# An antibody against elongation factor 1-beta

A glutamate in a surface loop stood out at this site on elongation factor 1-beta from Thermoprotei, lying between a proline and a lysine, with a helix and a strand nearby. The binder was an antibody Fv, with VH and VL each numbered sequentially. No experimental measurements were used: all structures and binding effects were computational predictions.

Target: MAKVAILVRILPEDAETRPEDLYKRIAEKLPEKYQVAQYQSEPIAFGLEALRMVILMPEDVEGGTEEIESILSSVPGVSQVDVLSVTRVS

Starting Fv: VH: QVQLQQSGPELVKPGASVKISCKASGYTFTKDYISWVKQRPGEGPEWIGRIYPDNGKTSSTGKFKDKATLTADKSSNTAYIHLSSLTSEDSAVYFCARGTGSGALAYWGQGTTLTVSS VL: DIQMTQSPASLSASVGEAVTITCRLSENVNYNLAWYQQKQGKSPQLLVYRASFLAEGVPSRFSGSGSGTQFSLKINSLQPEDFGTYYCQHSFNLPRTFGGGTKLEIK

Modelled complex:
């Protein structure tokens, strides 16, 4: 099955929300079809760090990234979800 | 809450076929994979394959390609594994399971014991 | 298929001891490794995912580590409810494969 790599950036609600905690909440909430391949922290300002993730999804998912954005936005501690790129992978 | 309820135990004769069901609740059935796992007594689990119920596409190990057929019924939120040409090697507990974005199988059915005996 | 070798195959330990179980793989899976606990007659239960993250409700005496081709599960201060069989499983690609298991018995 052909897959798509989605690069997302997740902004936390406050500086006390750690990237590792956001990753754990997200990974446990996402369905298996959205497997998180990589994550890393990205400093933004004054102790605030964003979470960047590469998420693999099937190419033929209805609605493109709409469902995954909705799931990510519903995770406790998430203030903003930015889809930075969508790249087909074989 | 995610729940996977499997059909009851099966006792069958060699050469027969059987269909084991896995009824899902607590999530959108069509929007995620369901995996099947075989476990013989005293052995480790063995991943059979998975199905994406929305389009019926499957991925399975080569060992099970001609033994197991995975299907799903969207109207009843039920996944099935059909096992054919049964031998004593097919006697095992069969589990359905659902993964998460972690890649791991977080939710498991209770298991269905299949006994193939002459 | 990625071959997975667990060691030891079985082990006995006393309540309060620490134990370590290892999993070796034939191919590099990065961090895509999970650990499960299985009680006799029950379904496997997820303990650890992505090598080191504890699943919800798993006590902090469990810890996972490793990357690539070698991983460990450690149980600090073993409790009576920890005996059972432990399995590793990779999620790097298809097919998924499991280790052969480590049976943990109370000494």
């Amino acid at each position: 099955m052909a897959k798509v790599a989605i690069l997302v950036r997740i902004l936390p609600e406050d500086a006390e929300t750690r990237p590792e905690d956001l990753y754990k909440r997200i990974a446990e909430k996402l369905p298996e079809k959205y497997q998180v391949a990589q994550y890393q922290s990205e400093p933004i300002a004054f102790g605030l760090e964003a979470l960047r993730m590469v998420i693999l999804m099937p190419e033929d998912v209805e609605g493109g990234t709409e469902e995954i954005e909705s799931i990510l936005s519903s995770v406790p501690g998430v203030s903003q979800v930015d889809v930075l790129s969508v790249t087909r992978v074989s | 809450q995610v729940q996977l309820q499997q059909s009851g135990p099966e006792l069958v004769k060699p050469g027969a076929s059987v269909k084991i069901s896995c009824k899902a609740s607590g999530y959108t059935f069509t929007k995620d994979y369901i995996s099947w796992v075989k476990q013989r007594p005293g052995e480790g689990p063995e991943w059979i394959g998975r199905i994406y119920p929305d389009n019926g596409k499957t991925s399975s190990t080569g060992k099970f390609k001609d033994k197991a057929t995975l299907t799903a019924d969207k109207s009843s939120n039920t996944a099935y594994i059909h096992l054919s040409s049964l031998t004593s090697e097919d006697s095992a507990v069969y589990f359905c399971a659902r993964g998460t974005g972690s890649g791991a199988l977080a939710y498991w059915g209770q298991g269905t014991t299949l006994t193939v005996s002459s | 298929d990625i071959q997975m070798t667990q060691s030891p195959a079985s082990l006995s330990a006393s309540v309060g001891e620490a134990v370590t179980i290892t999993c070796r793989l034939s191919e590099n899976v990065n961090y895509n490794l999970a650990w499960y606990q299985q009680k006799q007659g029950k379904s496997p239960q997820l303990l650890v995912y992505r090598a080191s993250f504890l699943a919800e409700g798993v006590p902090s005496r469990f810890s996972g580590s490793g990357s690539g081709t070698q991983f460990s599960l450690k149980i600090n201060s073993l409790q009576p409810e920890d005996f059972g069989t432990y399995y590793c499983q990779h999620s790097f690609n298809l097919p998924r494969t499991f280790g052969g298991g480590t049976k943990l018995e109370i000494k």

That glutamate, Glu32, initially formed salt bridges with VH Arg50 and VL Arg96. Each mutant was compared with the template, the best design up to that point. Below, antibody residues carry VH or VL, and unprefixed residues belong to the target.

## VH K57R

VH K57R reduced predicted binding. In CDR-H2, VH Lys57 had no steady target contact. The arginine packed against Met1, while VL Tyr49 lost its packing on Tyr23, so a local gain came with a distant loss.

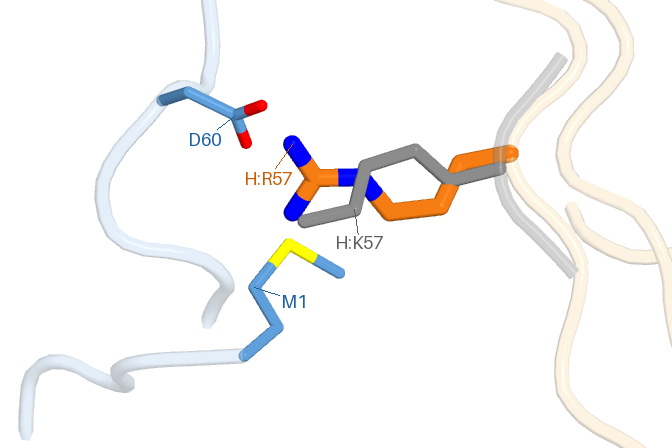
VH K57R near Met1 and Asp60, with the old side chain gray, the new one orange and target residues blue. Throughout, dashed lines are the polar contacts of just the one model drawn; the description keeps to bonds found in a majority of the models.

## VH Y33F + VL F53Y

Predicted binding fell sharply with VH Y33F + VL F53Y. In the template, VH Tyr33 of CDR-H1 lay against Glu32 and Lys33, and VL Phe53 of CDR-L2 against Tyr23 and Tyr39. One ring lost a hydroxyl and the other gained one. The complex could not be modelled reliably, and neither mutation could be blamed individually.

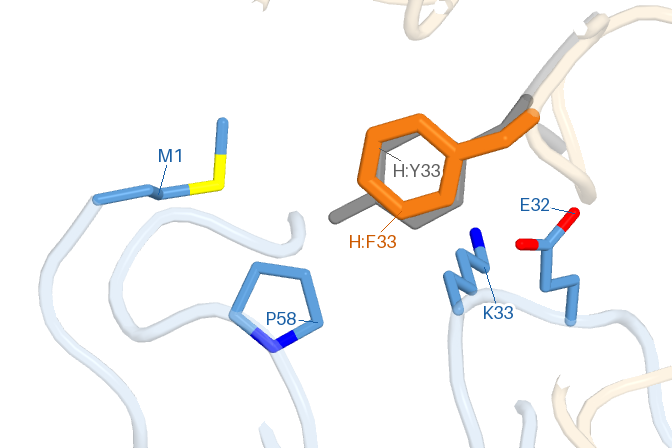
VH Y33F, overlaid on the template's pose, near Met1, Glu32, Lys33 and Pro58.

## VL Y49F + E56T

VL Y49F + E56T improved predicted binding. Framework residue VL Tyr49 had packed on Tyr23 and Glu28 and hydrogen-bonded to the latter. Phenylalanine gave up that bond but extended the packing to Lys24 and Ala27.

In CDR-L2, VL Glu56 had placed a negative charge near Glu28, whereas threonine hydrogen-bonded to it through both backbone and side chain. Relief of repulsion and broader packing plausibly helped, although their contributions were not separated. This mutant became the template.

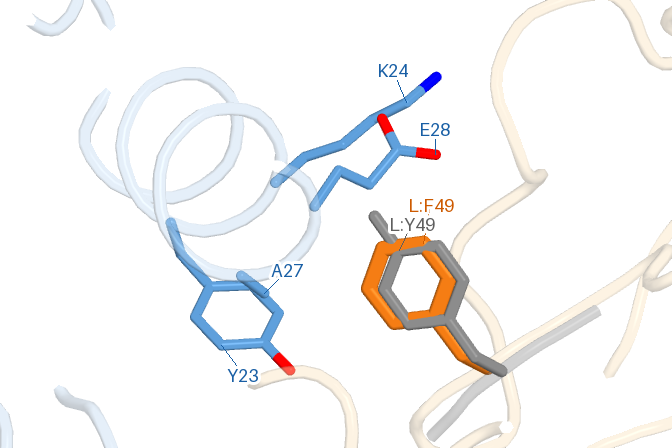
VL Y49F beside Tyr23, Lys24, Ala27 and Glu28.

## VH L105V

VH L105V greatly reduced predicted binding. VH Leu105 in CDR-H3 only grazed Glu32, and the shorter valine made no steady contact. So small a loss hardly explained the outcome; the leucine may have supported the loop's shape.

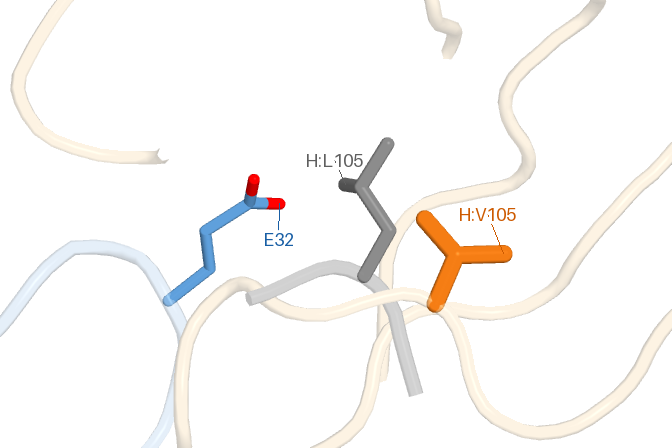
VH L105V near Glu32.

## VH G103D

A large reduction in predicted binding followed VH G103D. The CDR-H3 glycine had only brushed Gln35, and the mutant yielded no dependable pose. Aspartate may have restricted the backbone or brought unwelcome negative charge toward Glu32.

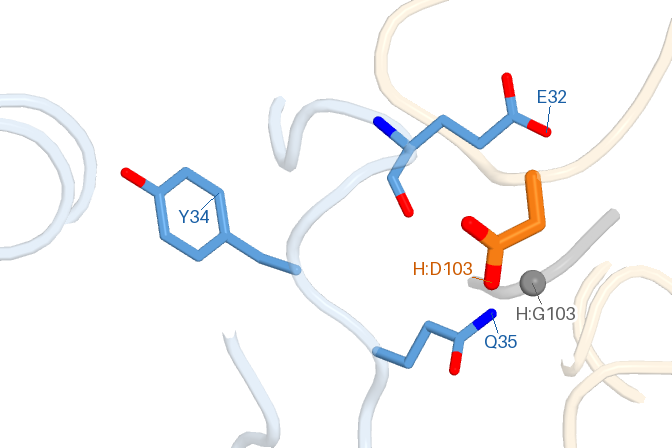
VH G103D near Glu32, Tyr34 and Gln35.

## VH R50K

With VH R50K, predicted binding was essentially unchanged. Lysine preserved this CDR-H2 position's salt bridge to Glu32, suggesting that either positive side chain could serve. Elsewhere, gains included a bond from the VH Thr100 backbone to Gln35, and losses included the backbone bond between VH Gly101 and Val36. The template kept its arginine.

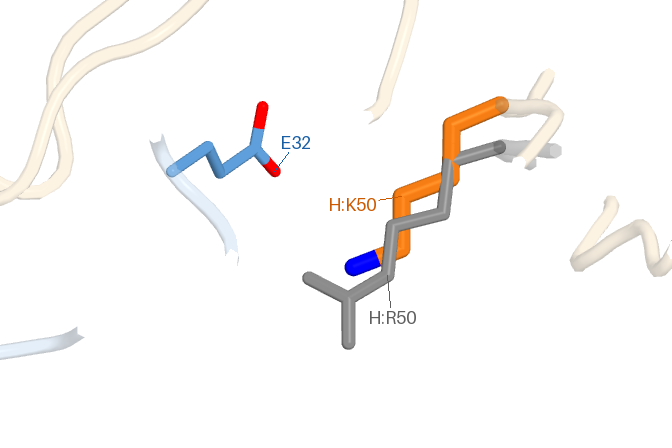
VH R50K beside Glu32.

## VH G99R

VH G99R strongly reduced predicted binding. The backbone of VH Gly99 in CDR-H3 had hydrogen-bonded to Glu32, but with arginine no reliable complex emerged. Although the charge complemented the glutamate, there was probably too little room for the side chain.

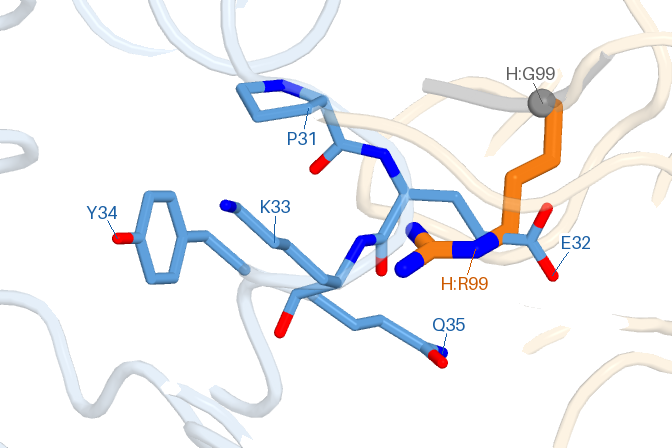
VH G99R, overlaid on the template's pose, near the stretch from Pro31 to Gln35.

## VH T100P

Predicted binding was much reduced by VH T100P. In CDR-H3, VH Thr100 had hydrogen-bonded to the Ala27 backbone and packed on Glu28. Proline lacks the hydroxyl and constrains the backbone, either of which might explain why the mutant's placement was uncertain.

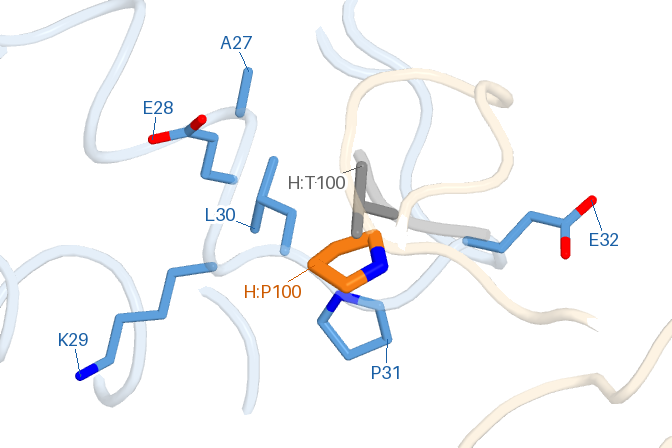
VH T100P beside the stretch from Ala27 to Glu32.

## VL R96H

VL R96H reduced predicted binding severely, leaving no trustworthy pose. From CDR-L3, VL Arg96 had paired with Glu32 and hydrogen-bonded to Gln35. Histidine, shorter and mostly neutral, probably could not fill both roles.

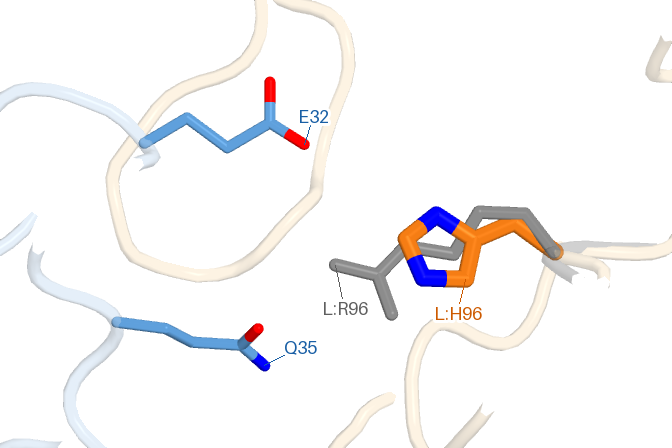
VL R96H, overlaid on the template's pose, near Glu32 and Gln35.

## VH T100K + VL F53Y

The pair VH T100K + VL F53Y greatly reduced predicted binding. VL Tyr53 retained the phenylalanine's packing on Glu20, Tyr23, Lys24 and Tyr39, and added a hydrogen bond to Tyr39. VH Lys100 still touched Glu28, but both it and VH Ser102 lacked the template's bonds to the Ala27 backbone. These losses suggested trouble in CDR-H3, though neither mutation was tested alone.

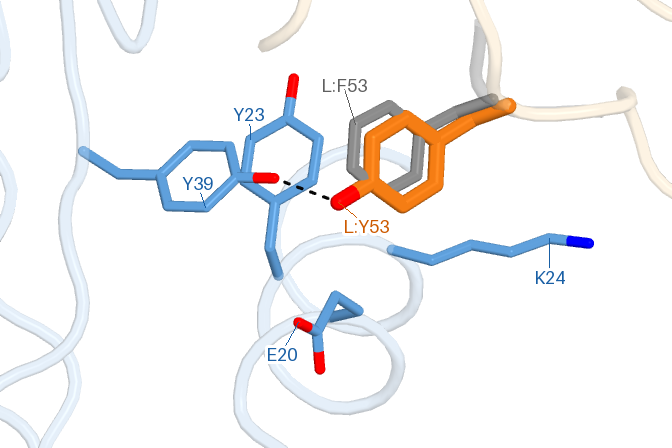
VL F53Y beside Glu20, Tyr23, Lys24 and Tyr39.

## VH D32F + VL S91G

Predicted binding dropped steeply with VH D32F + VL S91G. Despite its like charge, VH Asp32 in CDR-H1 had packed on Pro31 and Glu32 and hydrogen-bonded to the backbone of Glu32 and Lys33. The VL Ser91 backbone in CDR-L3 had bonded to Gln35. The mutant docked differently, with VH Phe32 against Glu66 and Glu67, and VL Gly91 without a steady partner.

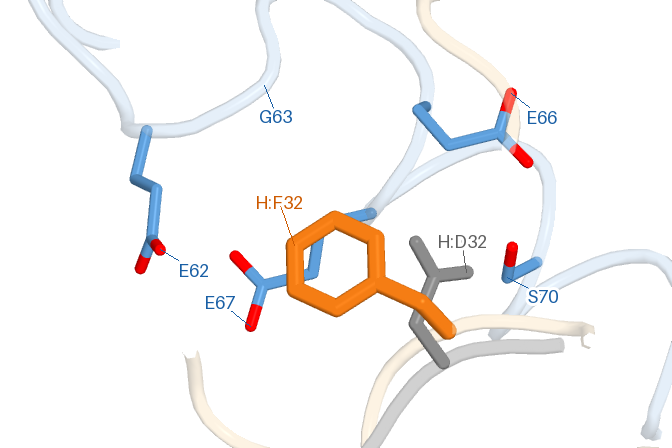
VH D32F, with the old binder overlaid on the new pose, near Glu62, Glu66, Glu67 and Ser70.

## VH G99A

VH G99A reduced predicted binding. Alanine packed against Glu32 in place of the glycine's backbone hydrogen bond. Together with the larger penalty for arginine, this suggested that even a methyl group crowded the position.

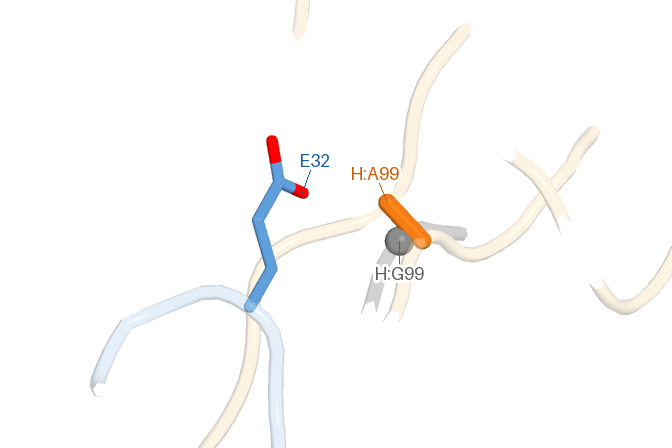
VH G99A beside Glu32.

## VL R50Q

Predicted binding improved with VL R50Q. In CDR-L2, the arginine had packed on Tyr23 and Tyr39 and hydrogen-bonded to the Ala37 backbone; glutamine packed on Val36 instead. VL Phe49 lost contact with Tyr23, but VL Asn32 and the VL Ser91 side chain gained hydrogen bonds to Gln35, and VH Ser102 packed on Ala27. The shorter, neutral residue may have let neighboring loops settle closer to the target. This mutant became the template.

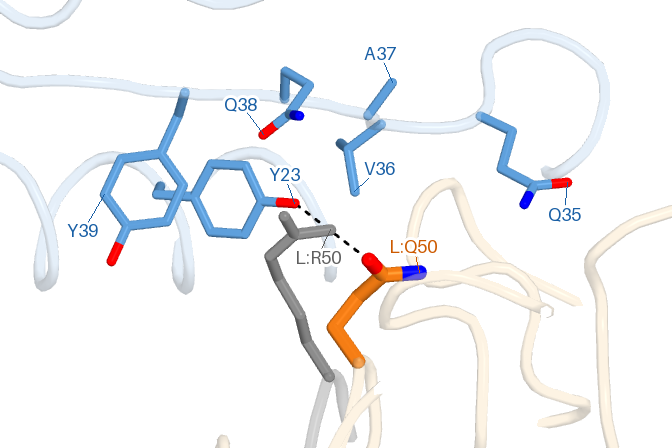
VL R50Q near Tyr23 and the stretch from Gln35 to Tyr39.

## VH T100Y + G101N

VH T100Y + G101N reduced predicted binding by a wide margin. Tyrosine kept the packing on Glu28 but not the threonine's bond to Ala27. VH Gly101 had made backbone-to-backbone bonds with Ala27, Leu30 and Val36; asparagine retained only the Leu30 bond, while packing on that residue and bonding to the Tyr34 backbone. VH Ser102 also lost Ala27, and VL Asn32 lost Gln35. Together, the larger side chains apparently disrupted the loop's close fit.

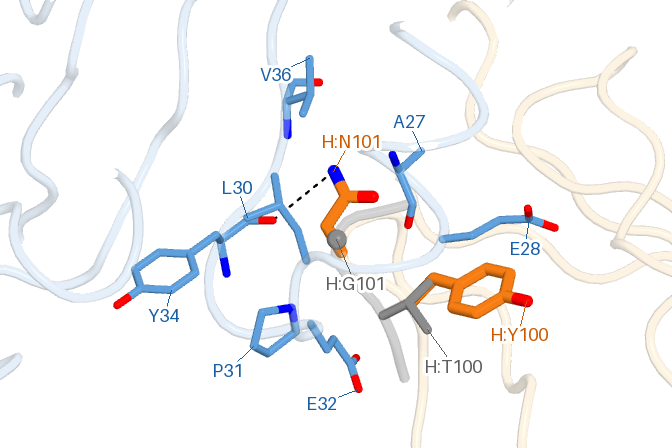
VH T100Y + G101N near Ala27, Glu28, Leu30, Tyr34 and Val36.

## VH S35A

With VH S35A, predicted binding was greatly reduced and the pose became uncertain. The CDR-H1 serine had made only marginal contact with Glu32, which did not account for the effect. Its hydroxyl may have helped organize the polar surroundings of that glutamate.

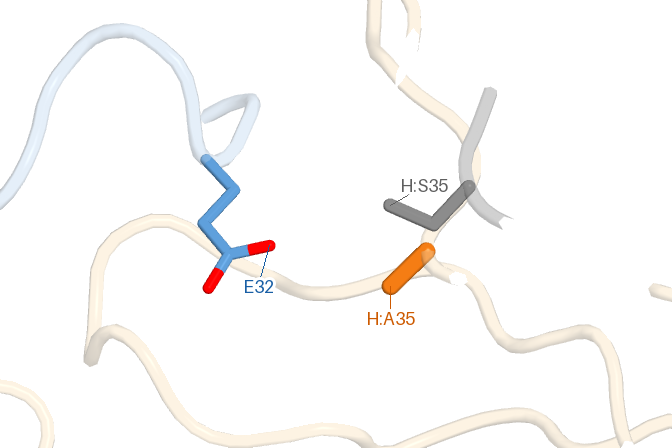
VH S35A near Glu32.

## VH D32F

VH D32F alone sharply reduced predicted binding, and no convincing complex formed. Phenylalanine could not supply the aspartate's side-chain hydrogen bonds to the backbone of Glu32 and Lys33. This mutation could therefore have been enough to explain the earlier result with VL S91G.

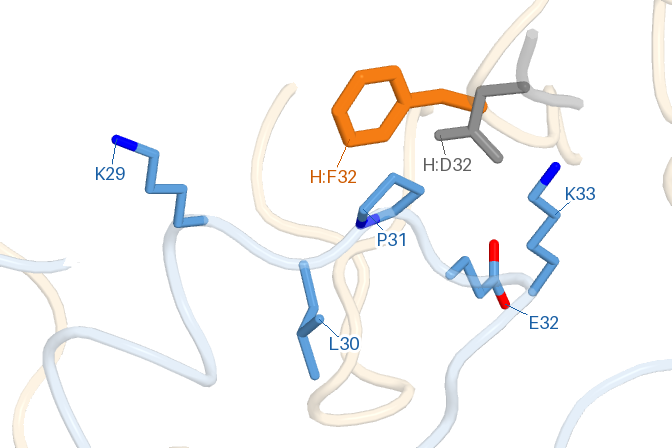
VH D32F beside the stretch from Lys29 to Lys33.

## VH R98T

VH R98T caused a large reduction in predicted binding. At the base of CDR-H3, the arginine had lightly touched Pro31, and threonine merely skimmed Glu32. However, VL Gln50 lost its packing on Val36 and VL Ser91 its side-chain bond to Gln35, suggesting an indirect effect on how the Fv sat.

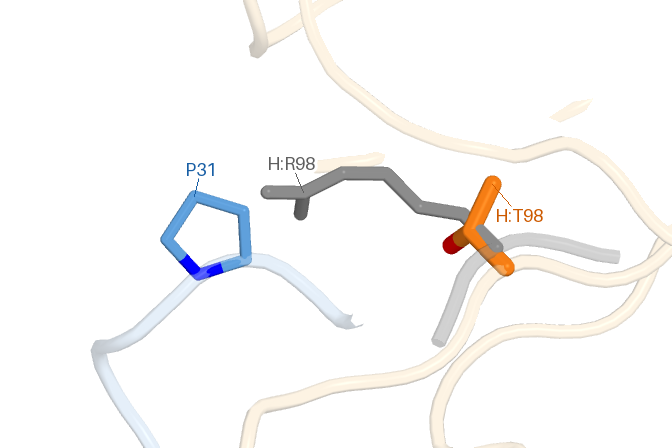
VH R98T near Pro31.

## The final design and the target's preferences

The best design carried VL Y49F + R50Q + E56T, with VH unaltered. Its predicted binding was greatly improved over the start, and its interface was modelled with confidence.

Final Fv: VH: QVQLQQSGPELVKPGASVKISCKASGYTFTKDYISWVKQRPGEGPEWIGRIYPDNGKTSSTGKFKDKATLTADKSSNTAYIHLSSLTSEDSAVYFCARGTGSGALAYWGQGTTLTVSS VL: DIQMTQSPASLSASVGEAVTITCRLSENVNYNLAWYQQKQGKSPQLLVFQASFLATGVPSRFSGSGSGTQFSLKINSLQPEDFGTYYCQHSFNLPRTFGGGTKLEIK

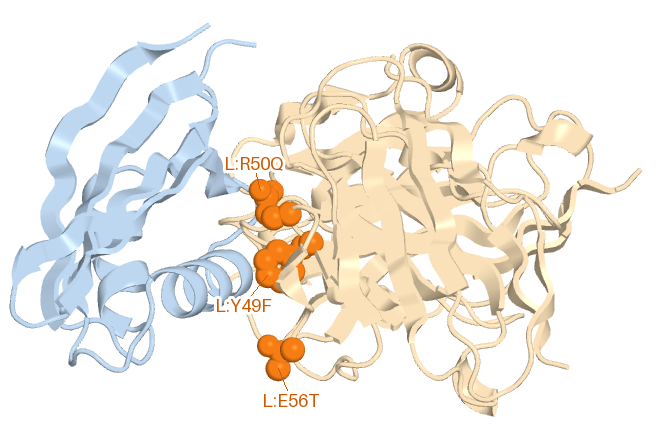
The final complex, with the target pale blue, the binder pale orange and side chains that differ from the start as orange spheres.

The predictions favored long, positive side chains around Glu32: arginine at VL 96, and arginine or lysine at VH 50. The same target loop was held by VH Asp32, bonded to its backbone, and by VH Tyr33 and VH Tyr52, packed against Lys33.

They also favored a compact CDR-H3, with VH Gly99, Thr100, Gly101, Ser102 and Gly103 intact, presumably allowing close backbone contact with Ala27, Leu30 and Val36. Against the target helix, the preferred arrangement was phenylalanine at VL 49 and VL 53, with neutral, hydrogen-bonding VL Thr56 beside Glu28. Glutamine at VL 50 suited the strand, where polar VL residues engaged Gln35.

The predictions argued against adding bulk or rigidity to CDR-H3, putting an aromatic ring at VH 32, or trimming VH Ser35, Arg98 and Leu105, which mattered despite making little contact with the target.